Substitutions in a minibinder against a DUF4298 domain-containing protein

A tryptophan, the second of an adjacent pair, stands out in the largely helical site on this DUF4298 domain-containing protein from Actinomycetota. Tyrosines and acidic residues lie nearby. All structures here were computed, and each verdict reflects a prediction about the interface rather than a measured affinity.

Target, possibly one domain of the protein: MEKAEVSAEIIERVSQMEAALVRLNDAINTVEGALDTYEQMWGDYHALDKYYSGKAWWEDLEADNQGLLPEDLPRGVLSEDAVYDVLGDAEALRQRLQELAHSAQETPDNSPR

Starting 77-residue binder: SPEEEEEKKELKKEIIDILDEIIELIKEYGLDPEMLKVVKELKEYVENSDPPVKELKALLKKVIYLLKKVMREIAQQ

Folding the sequences together gives this model.
Amino acid sequence: MEKAEVSAEIIERVSQMEAALVRLNDAINTVEGALDTYEQMWGDYHALDKYYSGKAWWEDLEADNQGLLPEDLPRGVLSEDAVYDVLGDAEALRQRLQELAHSAQETPDNSPR
Amino acid sequence: SPEEEEEKKELKKEIIDILDEIIELIKEYGLDPEMLKVVKELKEYVENSDPPVKELKALLKKVIYLLKKVMREIAQQ
Repeated sequence: MEKAEVSAEIIERVSQMEAALVRLNDAINTVEGALDTYEQMWGDYHALDKYYSGKAWWEDLEADNQGLLPEDLPRGVLSEDAVYDVLGDAEALRQRLQELAHSAQETPDNSPR
Repeated sequence: SPEEEEEKKELKKEIIDILDEIIELIKEYGLDPEMLKVVKELKEYVENSDPPVKELKALLKKVIYLLKKVMREIAQQ
């Protein structure tokens, strides 16, 4: 009976650690993919920042107000808030990633962060 | 309408006040001369044209963005 109980304990522990291993592998792969996307998003950020900061956004807004753009052209980029908000969201995401990276470096022990 | 014309005046004043602040900051801190050119051209447009209220609201948001960008550049000096 003690051998059977010890075997069940080992089986449960191995099963729990196998599940943790699978979850950790899946999380690592998901984060690696998201980091690739994050690096690519800065190309779009800089294009929108240049567009919005310069004359082009304002000239295109004027053309839209004059009715020069096709009625069915998606033009959310000319809305009052769209570019302003997405550029702000990108900066907030950068800050969050910096905070996460800093926290991981400061305390490598088991203490929660 | 008289109400719409008053709203335009208020929006134009806000936009121009912010643009004037941006111009002074660019000059004081030696910032990007291309941004100075864009800001001066936008000021001239707002002063010399009659954009609809919808356009003026969108331009107000843009000039607020430009001011934040200028302030961020100053903070990085």

The binder's helix 2 covered that tryptophan, Trp58, while helix 3 ran past the target's Trp57, Tyr52 and Tyr84. Each mutant was made from, and compared with, the best design so far, called the parent.

1. E41Q/P52E/E55D/K69H ranked far worse. No reliable binding pose emerged. In the parent, binder Glu41 and Lys69 formed salt bridges with target Lys55 and Asp49, which glutamine and a mostly neutral histidine would replace poorly. Shortening binder Glu55 may also have cost its hydrogen bond to target Asn65.

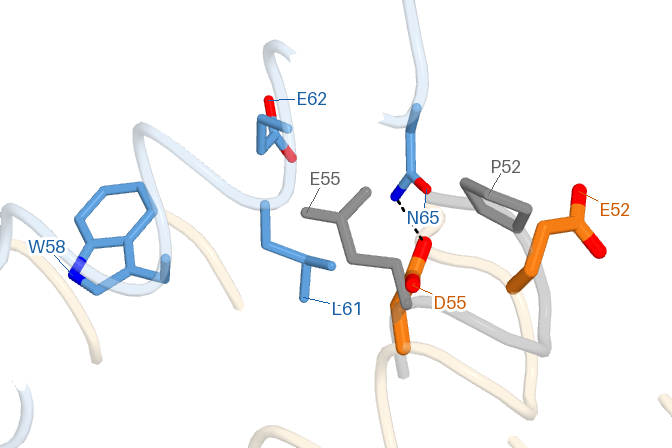
E55D and P52E, with old side chains in gray, new ones in orange, and target Trp58, Leu61, Glu62 and Asn65 in blue. Here and below, any dashes link polar atoms that lie close in one sampled model; a bond that most other predictions lack is treated as absent in the text.

2. V38K/K62T/I64M/K68D was predicted to be severely damaging, and the binder could not be placed with confidence. Its Lys62 had lain against target Tyr52 and Trp57 while hydrogen bonding to the nearby backbone. Threonine probably lacked that reach, although the other substitutions could also have been responsible.

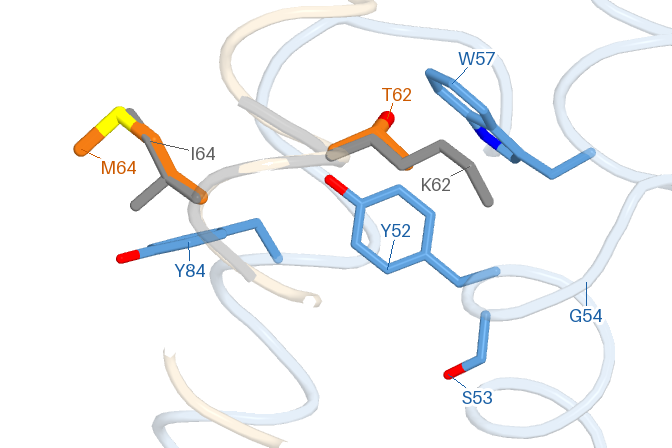
K62T and I64M laid onto the parent's pose, near target Tyr52, Trp57 and Tyr84.

3. With Y45H/K57R/K68Q/K69E, the modelled interface deteriorated. Binder His45 and Gln68 kept their predecessors' contacts, but Glu69 put a negative charge beside target Asp49, where a salt bridge had been. Repulsion was a plausible cause, and binder Leu59 also lost touch with target Trp58.

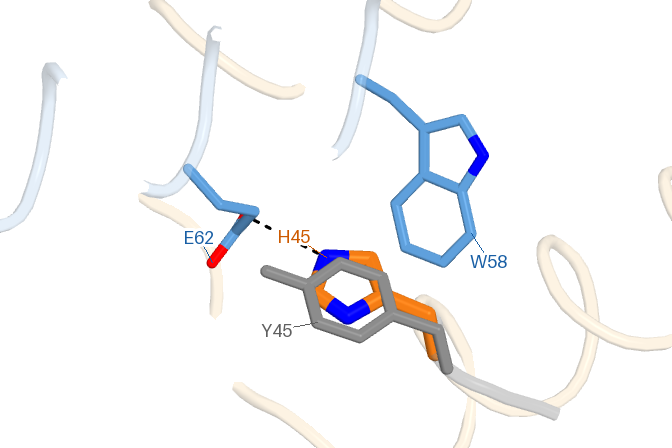
Y45H beside target Trp58 and Glu62.

4. V38G/K68Y/K69Q ranked much worse and gave no dependable pose. Binder Val38 had rested on target Gly54 and Lys55. Glycine offers no side chain for that job and tends to destabilize helices, while Gln69 lacked the charge to pair with target Asp49. Either could have contributed.

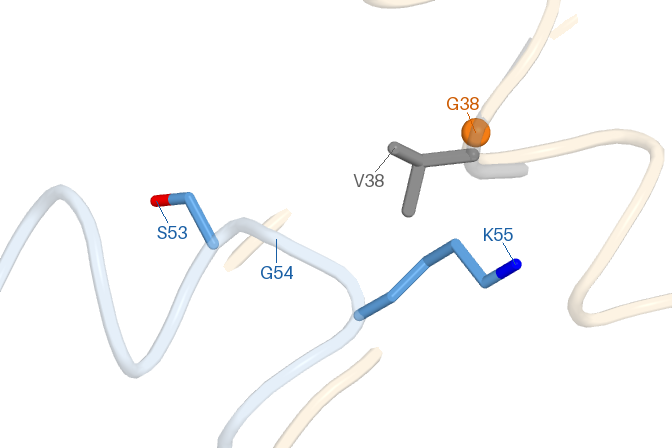
V38G laid onto the parent's pose, near target Ser53, Gly54 and Lys55.

5. Predicted affinity was far lower for E41Q/Y45S/L59I/K69R. Binder Arg69 preserved the salt bridge to target Asp49, but Gln41 lost the one to target Lys55. Neither Ser45 nor Ile59 of the binder held a steady contact, suggesting that uncovering target Trp58 was part of the cost.

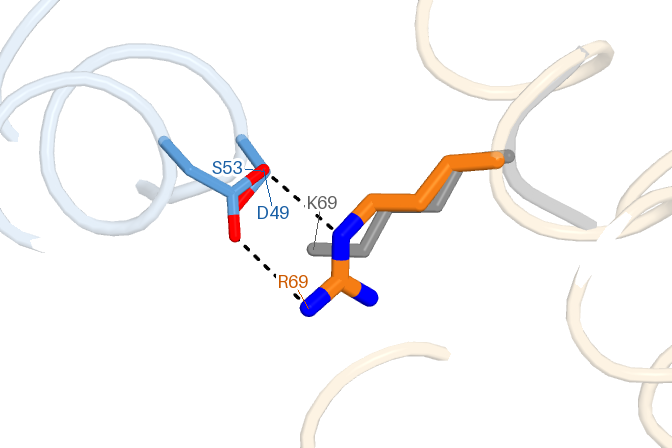
K69R beside target Asp49 and Ser53.

6. Y45I/K61M/K68Y was predicted to be very harmful. Binder Ile45 only grazed target Trp58 and lost the tyrosine's hydrogen bond to target Glu62. On helix 3, Met61 still leaned on target Tyr84 but gave up the salt bridge to Asp81, and binder Tyr68 lost the hydrogen bond to Tyr84. These losses probably added up.

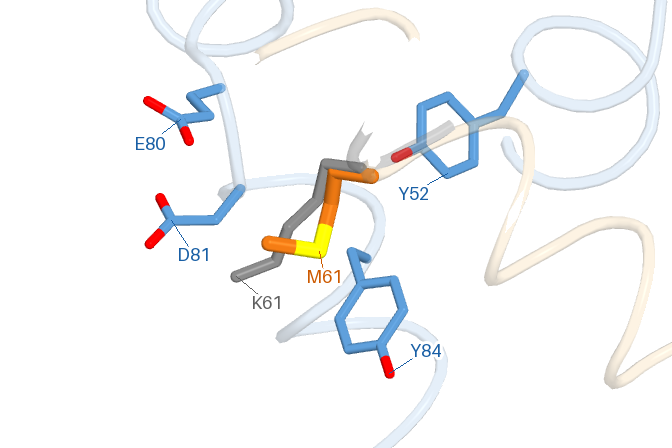
K61M among target Tyr52, Glu80, Asp81 and Tyr84.

7. L42N/A58N/K62W ranked worse. The binder's new Asn58 and Trp62 both reached target Trp58, but its Asn42 lost leucine's nonpolar contact with that ring. Binder Val38 and Glu41 also lost packing, so the added bulk on helix 3 may have come at the expense of helix 2.

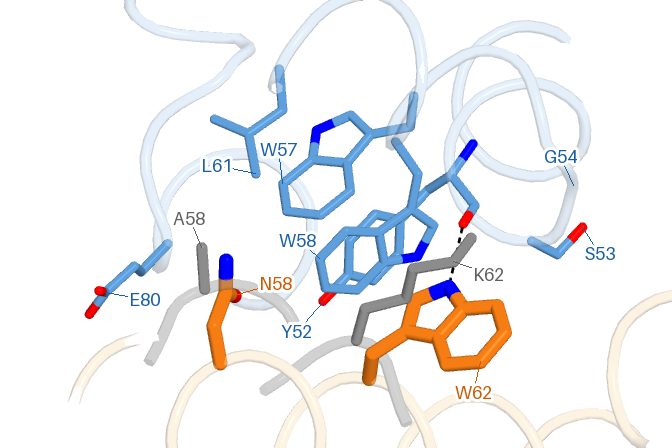
K62W and A58N near target Tyr52, Trp57, Trp58 and Glu80.

8. V38S/E55R/K62P/Y65A made the modelled interface deteriorate sharply, leaving the pose uncertain. Binder Tyr65 had nestled against target Tyr52, Tyr84 and Leu87 and hydrogen bonded to Asp49. Removing that ring and putting a proline within helix 3 were both likely liabilities.

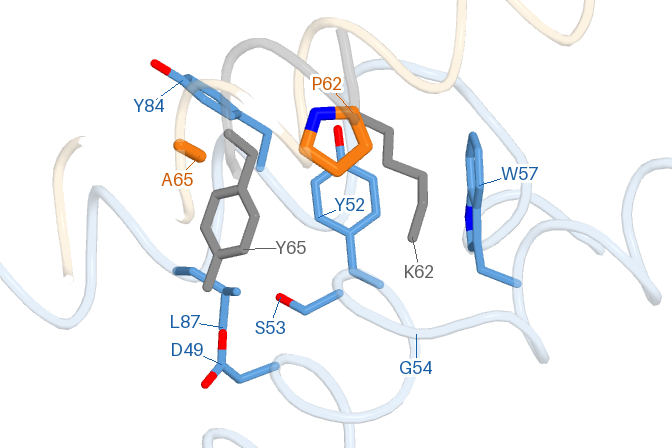
Y65A and K62P near target Asp49, Tyr52, Trp57, Tyr84 and Leu87.

9. Y45F/Y65V/K68R/K69Y ranked far below the parent, with no trustworthy pose. The binder lost the Tyr45 hydroxyl that had bonded to target Glu62, along with Tyr65 and Lys69, its partners for target Asp49. That lost polar chemistry may have mattered alongside the missing ring at position 65.

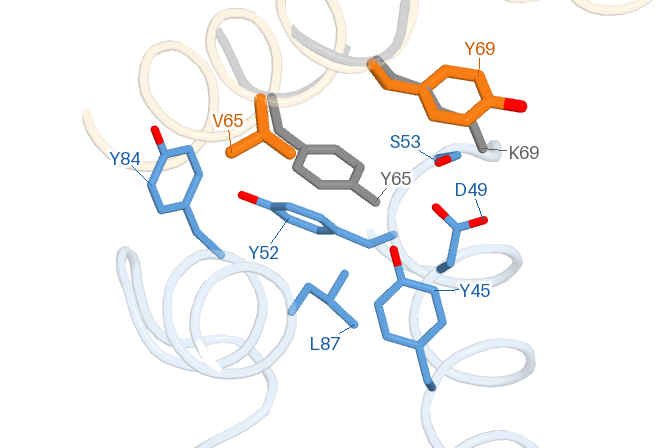
Y65V and K69Y laid onto the parent's pose, near target Asp49, Tyr52, Ser53 and Tyr84.

10. For E41K/P52Y/K62R/L66T, predicted affinity was lower. Binder Arg62 added a hydrogen bond to the backbone of target Ser53, but binder Thr66 lost leucine's contact with that serine. Reversing the charge at binder position 41 also removed the salt bridge to target Lys55. The losses apparently outweighed any gain.

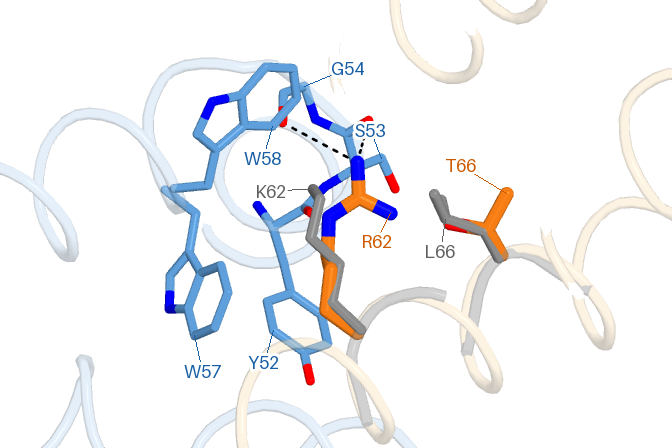
K62R and L66T near target Tyr52, Ser53, Gly54 and Trp57.

11. K61N/K62I/I64W/K68M was predicted to be highly damaging. Without a credible pose, only the old contacts offered clues: binder Lys61 had paired with target Asp81, Lys62 had bonded to the target backbone, and Lys68 to target Tyr84. Their contributions could not be separated.

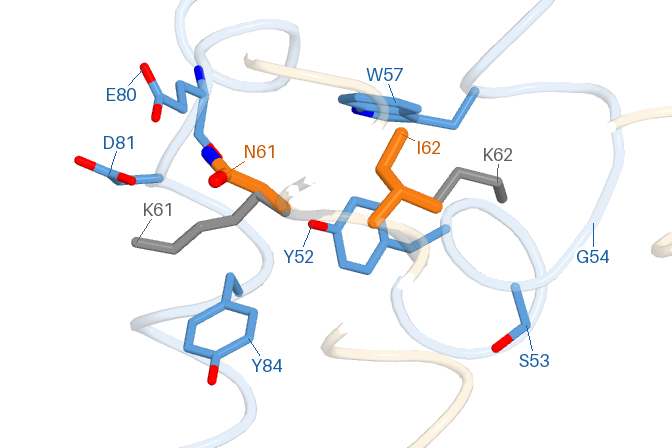
K61N and K62I laid onto the parent's pose, near target Tyr52, Trp57, Asp81 and Tyr84.

12. With E24A/M35Q/E55Q/K62L, the modelled interface improved, and this mutant became the parent. Binder Leu62 gave up lysine's hydrogen bonds to the target backbone but stayed against target Tyr52 and Trp57, whose rings may suit an uncharged neighbor. Binder Gln55 removed a negative charge near target Glu62, settled against Leu61 and Asn65, and bonded to the Leu61 backbone. Binder Leu59 switched from target Trp58 to Leu61, while binder Ala24 and Gln35 made no lasting contact. No substitution could be credited alone.

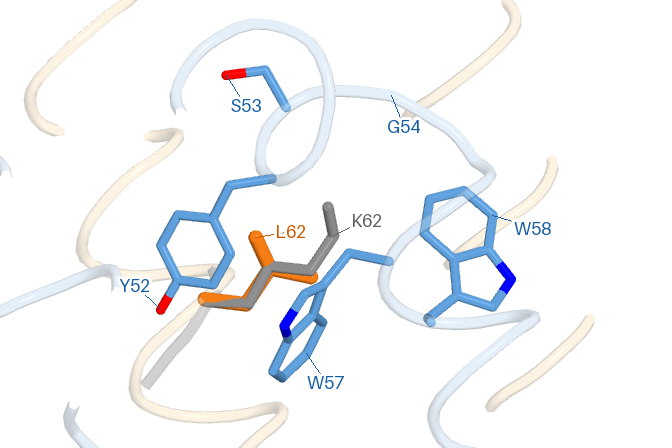
K62L beside target Tyr52, Trp57 and Trp58.

13. K37E/K57R/L67Y ranked better and was carried forward as the parent. Binder Arg57 only brushed target Glu80, as lysine had, and Glu37 and Tyr67 had no steady target partners, so direct contacts did not explain the gain. Elsewhere, binder Gln35 gained a hydrogen bond to the target Ser53 backbone, and Gln55 exchanged its bond to target Leu61 for bonds to Glu62 and Asn65.

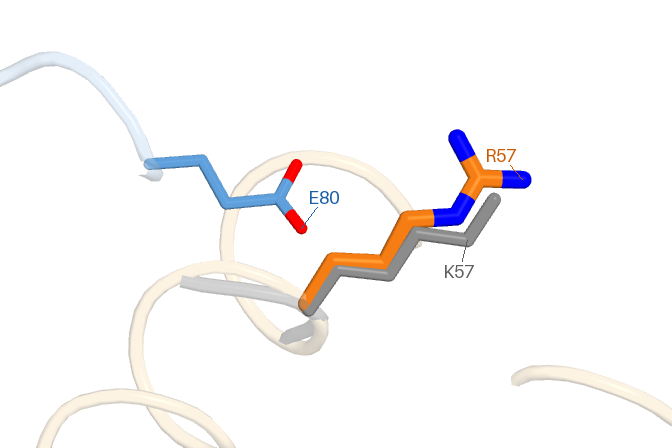
K57R beside target Glu80.

14. E21T/G30Q/K68Q was predicted to be harmless but offered no clear gain, so the parent stayed. Binder positions 21 and 30 did not engage the target, and Gln68 kept the hydrogen bond to target Tyr84, suggesting that this contact needed no positive charge.

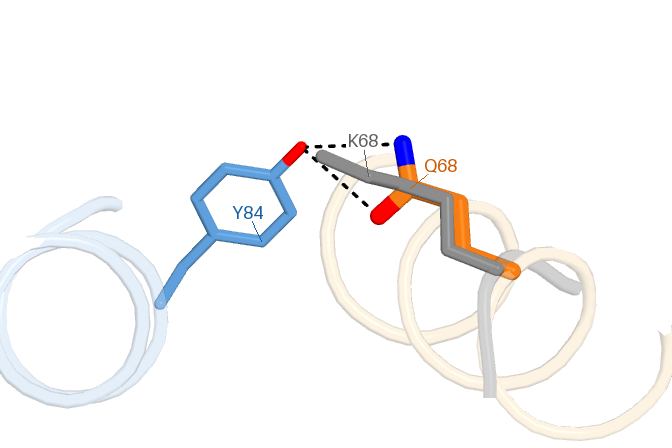
K68Q beside target Tyr84.

15. P52L/L59I/L62Y/K68M ranked far worse. Binder Tyr62 added hydrogen bonds to target Tyr52 and Gly54, and Ile59 still touched target Leu61. However, the binder's loop lost Pro52's contact with target Asn65, and Met68 met target Tyr84 without a hydrogen bond. The contacts did not readily explain so large a drop.

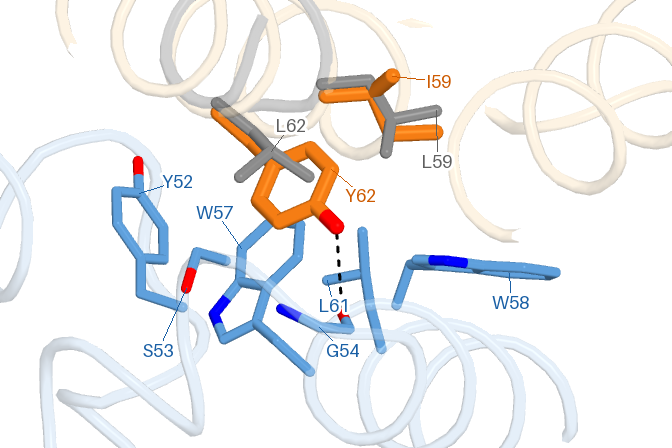
L62Y and L59I near target Tyr52, Trp57, Trp58 and Leu61.

16. I26M/V38I/V70A was predicted to be tolerated, ranking about level with the parent, which was retained. Binder Ile38 kept valine's contacts with target Gly54 and Lys55 and also reached Trp58, to no evident benefit. The other substitutions lay outside the interface.

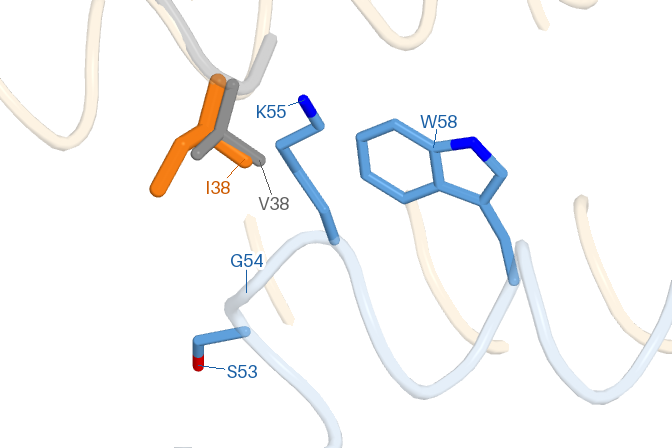
V38I near target Gly54, Lys55 and Trp58.

The best design overall was mutant 13, which carried E24A/M35Q/K37E/E55Q/K57R/K62L/L67Y, ranked better than the start and had a confidently predicted interface.

Final sequence: SPEEEEEKKELKKEIIDILDEIIALIKEYGLDPEQLEVVKELKEYVENSDPPVKQLRALLKLVIYLYKKVMREIAQQ

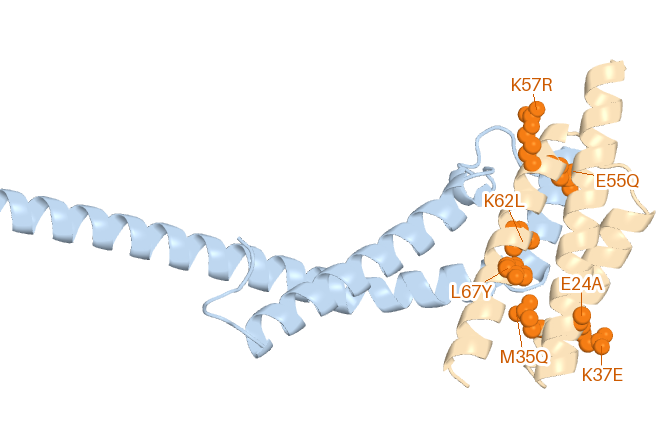
The final complex, with the target pale blue, the binder pale orange and side chains that differ from the start as orange spheres.

The predictions favored a binder that covered the target's aromatic residues: Leu42 and Tyr45 against target Trp58, Leu62 among target Tyr52, Trp57 and Trp58, and Tyr65 against target Tyr52, Tyr84 and Leu87. Around that core they favored complementary charges, with binder Glu41, Lys61 and Lys69 facing target Lys55, Asp81 and Asp49, respectively. Neutral glutamine suited binder position 55, valine or isoleucine fitted 38, and a hydrogen bond donor, lysine or glutamine, served at 68.

Since substitutions always came in groups, these preferences remain inferences. The predictions disfavored mutants that shrank the binder's interface tyrosines, broke its salt bridges, or put glycine or proline in its contact helices. At binder position 62, only leucine appeared in an improved mutant; those carrying isoleucine, tryptophan or tyrosine ranked worse, so hydrophobicity or bulk alone was a poor guide.